The target was a HicB family antitoxin from a toxin-antitoxin system.

Its sequence: MNKTTTNTLNTMMVAGQLATIAYIPEMGMFRGKFLGLSGYCDFMSDSIKGLKKEGEISLSGYLTDCEEQNIAPFVTTEKVKTFTLRYPESLGERLAGAASERQVSVNAFILETLNERMKRA

The starting antibody Fv: VH: EVQLVQSGAEVKKPGESLKISCKGSGYLFSKSNLGWVRQMPGKGLEWMGIIFLLHDVTRYSPSFQGQVTISADKSISTAYLQWSSLKASDTAMYYCARLERLPRSQPAIPYWGQGTLVTVSS VL: QSVLTQPPSVSGAPGQRVTISCTGSSSNIGWDLNVHWYQQLPGTAPKLLIYGDNKRPSGVPDRFSGSKSGTSASLAITGLQSEDEADYYCQSRDFSFYNVVFGGGTKLTVL

Folding the sequences together gives this model.
């Protein structure tokens, strides 16, 4: 059985907004980045406790700047649906090859292809 | 329409106290972030520190920690930079600066005061 | 001692292209931090010229451009004009609490 590598994002909730957390070894610092925003909003600290405080300050500044610039602060996020696609093994091999050539995931390649087809009458 | 208007030039002697001001208008002063920048004669720009007005939190550059006091009075939309005892080396131009996130960017300084020249001499 | 290193001066003739470098480290520019540029005309406050590495605020001519790669950033000025004679500062931040960092400044002389 092949071991599946999962990308588990470290996250925290700051003032009702979800943020990802990354440790920066060469700096000994944590960097948070808010999700679902239309612009950049990050924050940094040398501790998780301090990171939450910095996130609150950063988010409030971001929201104030958006208000003054008349910019919607959050992206519109569509619901994501999933379904199981069954396909011949040979198509799977071609999908993997094509995705690799474009340096994207198979899922991303399929989405690009479907979106292109849906633009055509 | 955003304006930062600073108090007038000052001539002082070493050891005297001083408080200079920066009045903001045309924006949400009480929710903004306002910093101070020093420029010694013939030298470059130096960041001194910032006040996050919504939270009343002040952060100083390490070089200025304990050397100055940054404060504000939200009721009159005014920020302050203050020395308890001036030194000749405090002779410089001082700018207030509003830090702001512009579209698709980390914070920058799109708005500056006109500067306050402080001269400290015997 | 500036954390961001700029050449002390650059010069060019009218109509030429000049570039001004801003060299940082992995603790600032090299760690996904934006670089902003300011123009300071003699006797005036600094003015935001480029933000977010390569973006121009309204009113800045397109002959000013910025770029960033690795631990360095660059301001390019094409079609050099006499009114471009000024001091230019790059600016970024370090990782602590919105600590702003300026480069040492570059005096541009138009010959």
């Amino acid at each position: 059985m092949n071991k599946t590598t999962t990308n588990t994002l470290n996250t925290m909730m700051v003032a009702g907004q979800l943020a990802t957390i990354a440790y920066i070894p060469e700096m000994g610092m944590f960097r948070g980045k808010f999700l679902g925003l239309s612009g950049y909003c990050d924050f940094m600290s040398d501790s998780i406790k301090g990171l939450k405080k910095e996130g609150e300050i950063s988010l409030s500044g971001y929201l104030t700047d958006c208000e003054e610039q008349n910019i919607a602060p959050f992206v519109t996020t569509e619901k994501v649906k999933t379904f199981t696609l069954r396909y011949p093994e040979s198509l799977g091999e071609r999908l993997a090859g094509a995705a690799s050539e474009r340096q994207v995931s198979v899922n991303a390649f399929i989405l690009e292809t479907l979106n292109e087809r849906m633009k055509r009458a | 329409e955003v304006q930062l208007v600073q108090s007038g030039a000052e001539v002082k002697k070493p050891g005297e106290s001083l408080k200079i001001s920066c009045k903001g208008s045309g924006y949400l002063f009480s929710k903004s972030n306002l910093g101070w920048v020093r420029q010694m004669p013939g030298k470059g720009l130096e960041w001194m520190g910032i006040i996050f007005l919504l939270h009343d939190v002040t952060r100083y550059s390490p070089s200025f920690q304990g050397q100055v006091t940054i404060s504000a009075d939200k009721s009159i939309s005014t920020a302050y930079l203050q020395w308890s005892s001036l030194k000749a080396s405090d002779t410089a131009m001082y700018y207030c600066a509003r830090l702001e996130r512009l579209p698709r960017s980390q914070p920058a300084i799109p708005y500056w005061g006109q500067g306050t020249l402080v001269t400290v001499s015997s | 001692q500036s954390v961001l290193t700029q050449p002390p001066s650059v010069s060019g003739a009218p109509g030429q292209r000049v570039t001004i470098s801003c060299t940082g480290s992995s603790s600032n520019i090299g760690w996904d931090l934006n670089v902003h540029w300011y123009q300071q005309l003699p006797g005036t406050a600094p003015k935001l010229l480029i933000y977010g590495d390569n973006k121009r605020p309204s009113g800045v001519p397109d002959r000013f451009s910025g770029s960033k790669s690795g631990t360095s950033a660059s301001l390019a000025i094409t079609g050099l004009q006499s009114e471009d004679e000024a001091d230019y500062y790059c600016q970024s931040r370090d990782f602590s609490f919105y600590n702003v960092v300026f480069g040492g400044g570059t005096k541009l002389t138009v010959l």

Everything said here about structures and binding came from computational prediction, not measurement.

We begin with heavy F52→Y, numbering sequentially along each chain. In the starting design, our first template, this CDR-H2 phenylalanine rested against the target's I57. What the mutation produced was essentially unaltered predicted binding. Tyrosine kept the same contact, so the ring probably did the work and the hydroxyl added little. The template kept its phenylalanine.

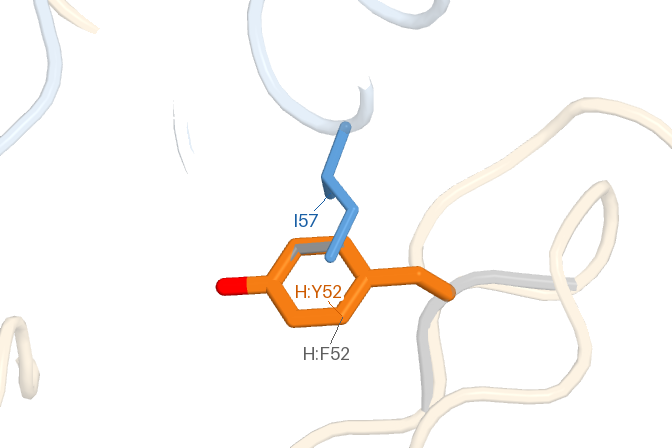
Heavy F52→Y beside target I57, with the old binder laid onto the new pose, the old side chain gray, the new one orange and the target blue. Throughout, dashed lines are the polar contacts of just the one model drawn; only those that persist from model to model count as bonds in the text.

The next mutant paired heavy K31→L in CDR-H1 with heavy S105→M in CDR-H3. The lysine had packed against target T64, while the serine grazed target Y40. The two together: predicted binding deteriorated versus the template, and both were dropped. No reliable pose emerged, so contacts could not explain the loss or assign it to either mutation.

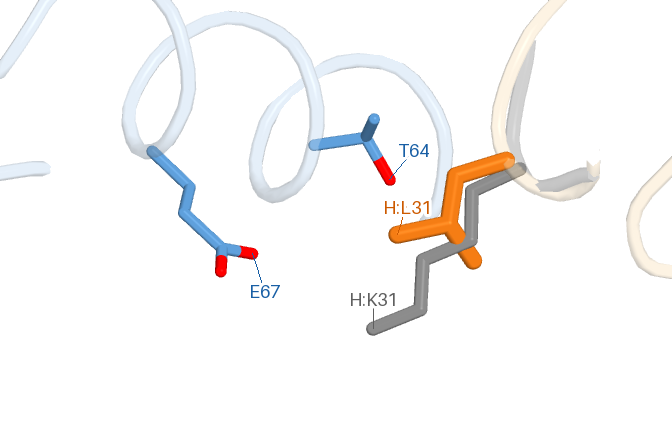
Heavy K31→L near target T64 and T64's neighbor E67, with the mutant laid onto the template's pose.

Light D32→E lengthened a CDR-L1 acid that formed a salt bridge with target R31. This mutant was expected to bind on par with the template, which stayed as it was. Glutamate reached both R31 and K33 on the target, but the cost of ordering a more flexible side chain may have offset the extra bridge.

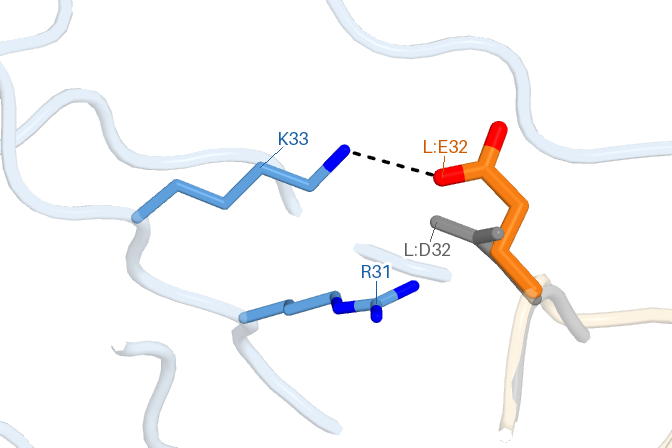
Light D32→E with target R31 and K33.

Then came light W31→G with light R93→T. The CDR-L1 tryptophan had lain against target I24, and the CDR-L3 arginine had bridged to target D42 while sitting near the like charge of target R31. What this pair produced was weaker predicted binding, and neither was kept. The complex could not be modelled with confidence. Losing a large ring, losing a salt bridge or loosening the loop could each have contributed.

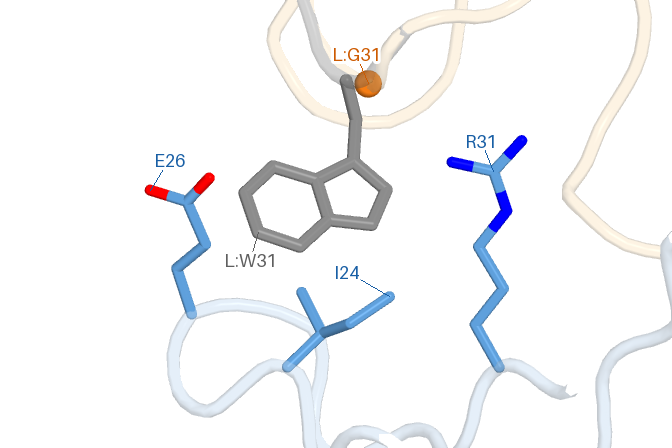
Light W31→G near target I24, E26 and R31, with the mutant laid onto the template's pose.

Heavy L28→T arrived together with heavy R101→H. The CDR-H1 leucine had made a backbone hydrogen bond to target E68. The CDR-H3 arginine had hydrogen-bonded to target S58, packed against Y62 and D65, and made backbone bonds to D65 and Q69. The double mutation: predicted binding improved greatly, and this became the template.

The backbone bonds survived at both positions. Histidine gave up target S58, settled against G61, Y62 and D65, and added a hydrogen bond to D65, while heavy Q106 gained one to target D42. A compact ring may have suited this helix face better than a long arginine, although the credit could not be divided between the mutations.

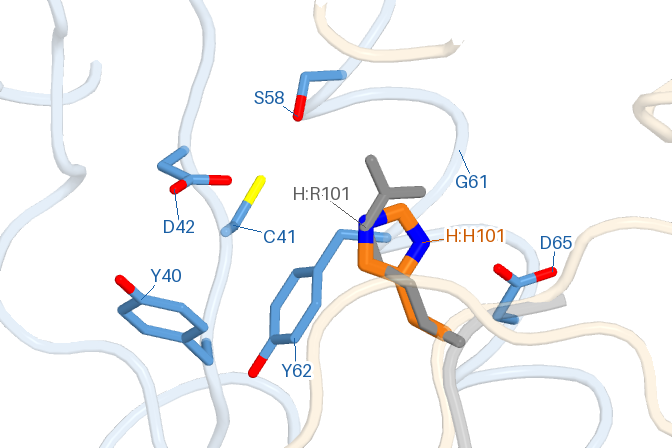
Heavy R101→H with target Y40, C41, D42, S58, G61, Y62 and D65.

Heavy Y27→R replaced a CDR-H1 tyrosine that only brushed target E68. This mutant was expected to bind more strongly than the template, and it took over that role. Arginine hydrogen-bonded to target N70 and the backbone of E67. Around it, heavy V2 now packed against target E68, and heavy T28 against target T64 and E67. A long hydrogen-bond donor apparently suited the end of this helix, enough to outweigh losing the heavy T28 backbone bond and heavy R98 salt bridge to target E68, along with heavy P103's contact with target I71.

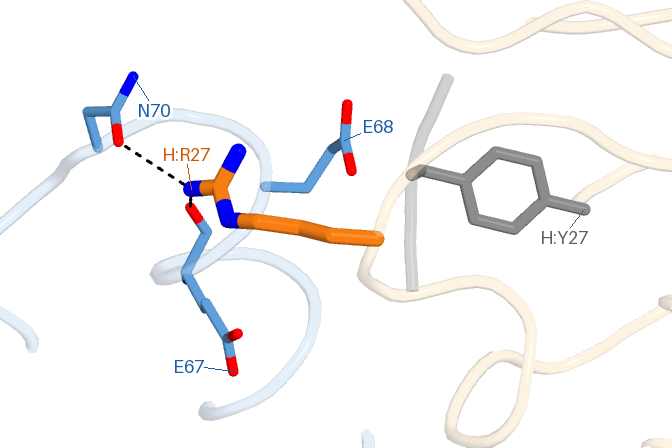
Heavy Y27→R with target E67, E68 and N70, the old binder laid onto the new pose.

Heavy L102→I moved the branch point of a CDR-H3 side chain that just reached target Q69. What it produced, toward this target, was weaker predicted binding, so leucine stayed. Isoleucine held no lasting contact, though heavy H101 gained a bond to the backbone of target Y62 and heavy P103 regained target I71. Those contacts did not explain the loss; perhaps branching nearer the backbone strained the loop.

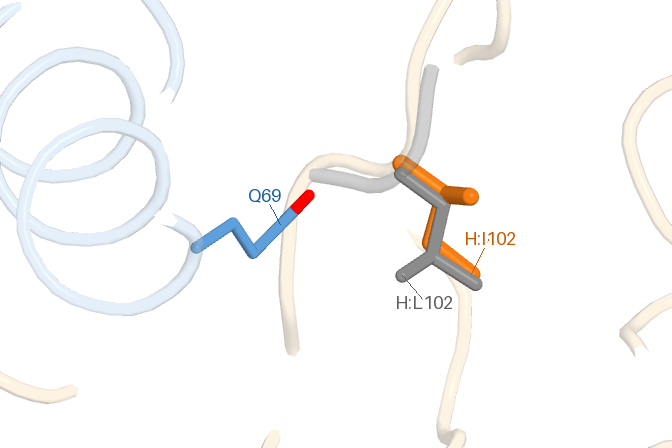
Heavy L102→I with target Q69.

Heavy R98→Y changed a CDR-H3 arginine that by now only skimmed target T64, D65 and E68. With tyrosine there: modelled binding held steady, and so did the template. The ring found no stable partner. Heavy R27 traded its bonds to target E67 and N70 for a salt bridge with D65, heavy T28 recovered its backbone bond to target E68, and heavy V2 lost its packing. These shifts may have roughly cancelled.

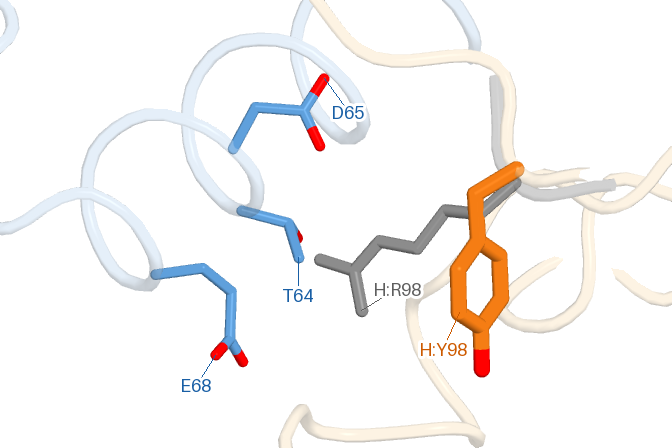
Heavy R98→Y with target T64, D65 and E68.

Another mutant combined heavy E100→G with light S96→R. The CDR-H3 glutamate had hydrogen-bonded to target Q69 and pressed against D65, a fellow acid, while the CDR-L3 serine had no consistent contact. The mutant was expected to bind about as well as the template and was set aside. Glycine scarcely met target D65, and arginine scarcely met target M27. Relief from charge repulsion may have balanced the lost contacts, which included light F97's packing against target M44.

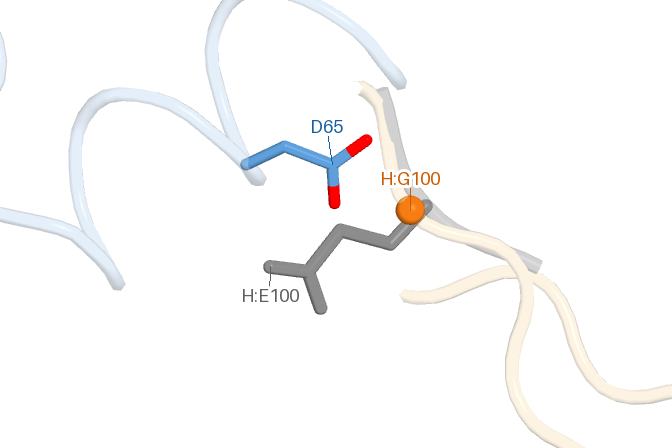
Heavy E100→G with target D65, the old binder laid onto the new pose.

Light W31→A removed the CDR-L1 ring that now covered target I24, E26 and M27. What this produced was much the same predicted binding, and the template was unchanged. Alanine made a backbone hydrogen bond to target R31, and the ring seemed dispensable. That cast suspicion for the earlier paired loss on the glycine or on light R93→T, though the template had changed in between.

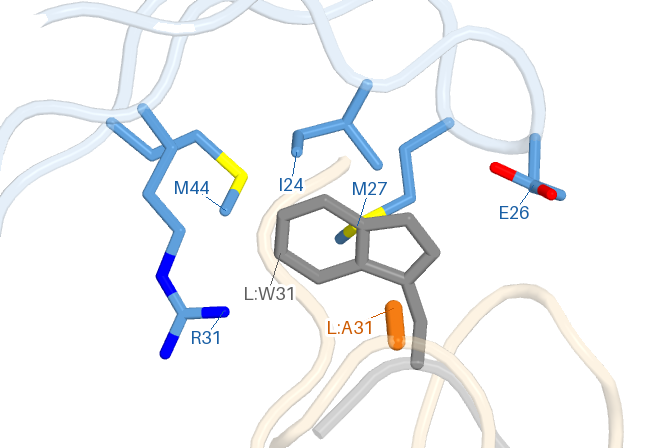
Light W31→A with target I24, E26, M27, R31 and M44.

Heavy S32→P altered a CDR-H1 serine in faint contact with target T64. Proline in its place: predicted binding deteriorated, and serine was retained. Proline made no sustained contact, heavy R27 lost its bonds to target E67 and N70, and heavy V2 left target E68. Salt bridges appeared from heavy R98 to target E68 and from light D32 to target R102, while heavy R104 neared the like charge of target K119. Proline's rigid backbone plausibly distorted the loop and shifted the fit.

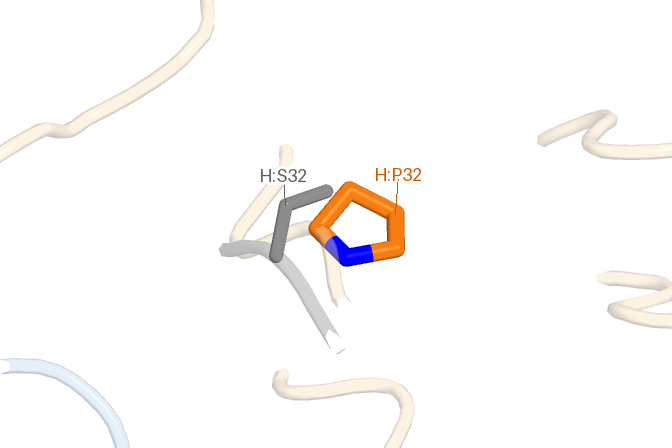
Heavy S32→P, with the old binder laid onto the new pose and no target residue near enough to draw.

Heavy L54→Q put a polar side chain in CDR-H2, where leucine had grazed target S60. This mutant was expected to match the template in binding and was not carried forward. Glutamine only brushed target S60 and T64, and light F97 lost its packing against target M44. The position probably lay too near the edge to matter much.

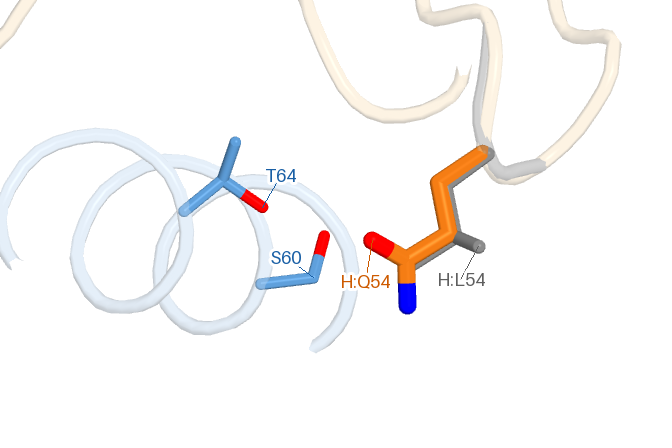
Heavy L54→Q with target S60 and T64, the old binder laid onto the new pose.

Heavy R104→G stripped the side chain from a CDR-H3 residue in glancing contact with target G39 and Y40. What it produced was tighter predicted binding, making this the new template. Glycine touched the same residues just as faintly, so the contacts offered no explanation. It may have eased a turn in the loop or removed an unhelpful charge.

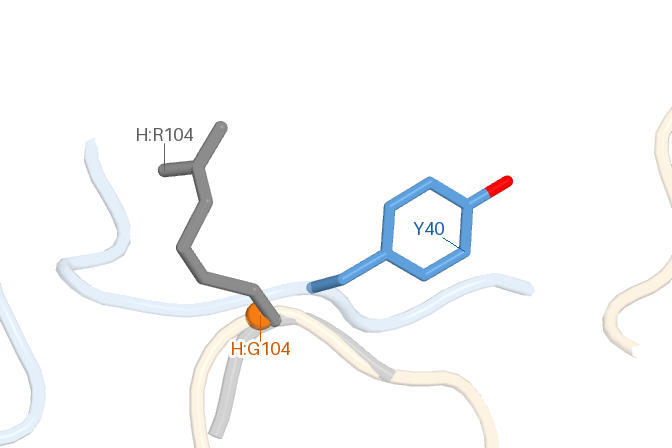
Heavy R104→G with target Y40.

Light W31→R replaced the tryptophan that, in this template, lay against target I24 and E26 and made a backbone bond to target R31. Arginine for tryptophan: computed binding held steady, and tryptophan stayed. Arginine preserved the backbone bond and the packing against target I24, and formed a salt bridge with target E26. As with alanine, the backbone seemed to matter more than the choice of side chain.

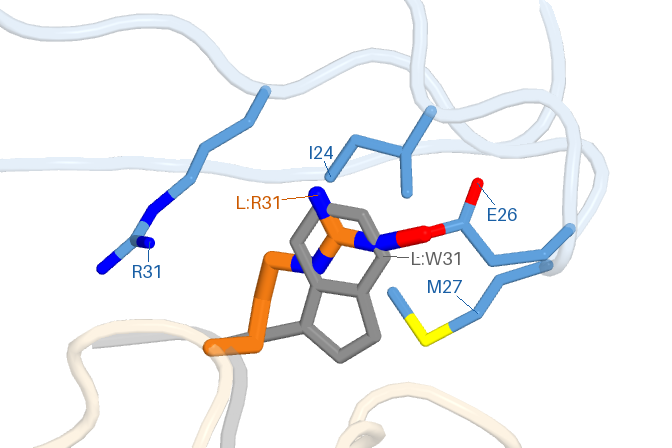
Light W31→R with target I24, E26, M27 and R31.

The best design overall carried heavy Y27→R, L28→T, R101→H and R104→G, with the light chain unchanged. Its interface was modelled with confidence, and its predicted binding was far better than that of the start.

Its sequence: VH: EVQLVQSGAEVKKPGESLKISCKGSGRTFSKSNLGWVRQMPGKGLEWMGIIFLLHDVTRYSPSFQGQVTISADKSISTAYLQWSSLKASDTAMYYCARLEHLPGSQPAIPYWGQGTLVTVSS VL: QSVLTQPPSVSGAPGQRVTISCTGSSSNIGWDLNVHWYQQLPGTAPKLLIYGDNKRPSGVPDRFSGSKSGTSASLAITGLQSEDEADYYCQSRDFSFYNVVFGGGTKLTVL

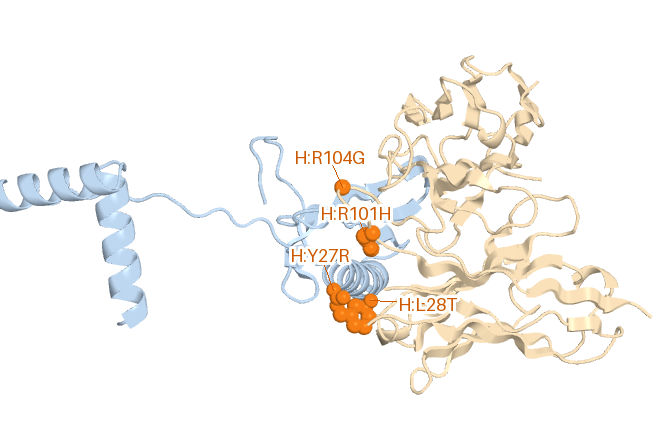
The whole final complex, with the target pale blue, the binder pale orange and the side chains that differ from the start as orange spheres.

So what did this target want? The predictions favored close, polar contacts along the target helix ending at Q69. That meant a long donor, arginine, at heavy 27 for target E67 and N70, and, as a pair, threonine at heavy 28 and a compact histidine at heavy 101, the latter against target Y62 and D65. They also favored glycine at heavy 104.

The favored model kept hydrophobic side chains at heavy F52 and V57, joined by the H55 ring, around target I57, and light F95 against target I24, M27, M29 and M44. Salt bridges ran from heavy R59 to target E54, light R93 to target D42, and light D32 to target K33, though most of these retained contacts were never tested alone. Extra salt bridges from light 31 or 32 brought no predicted gain.

The predictions argued against proline at heavy 32, isoleucine at heavy 102, heavy K31→L combined with S105→M, and light W31→G combined with R93→T.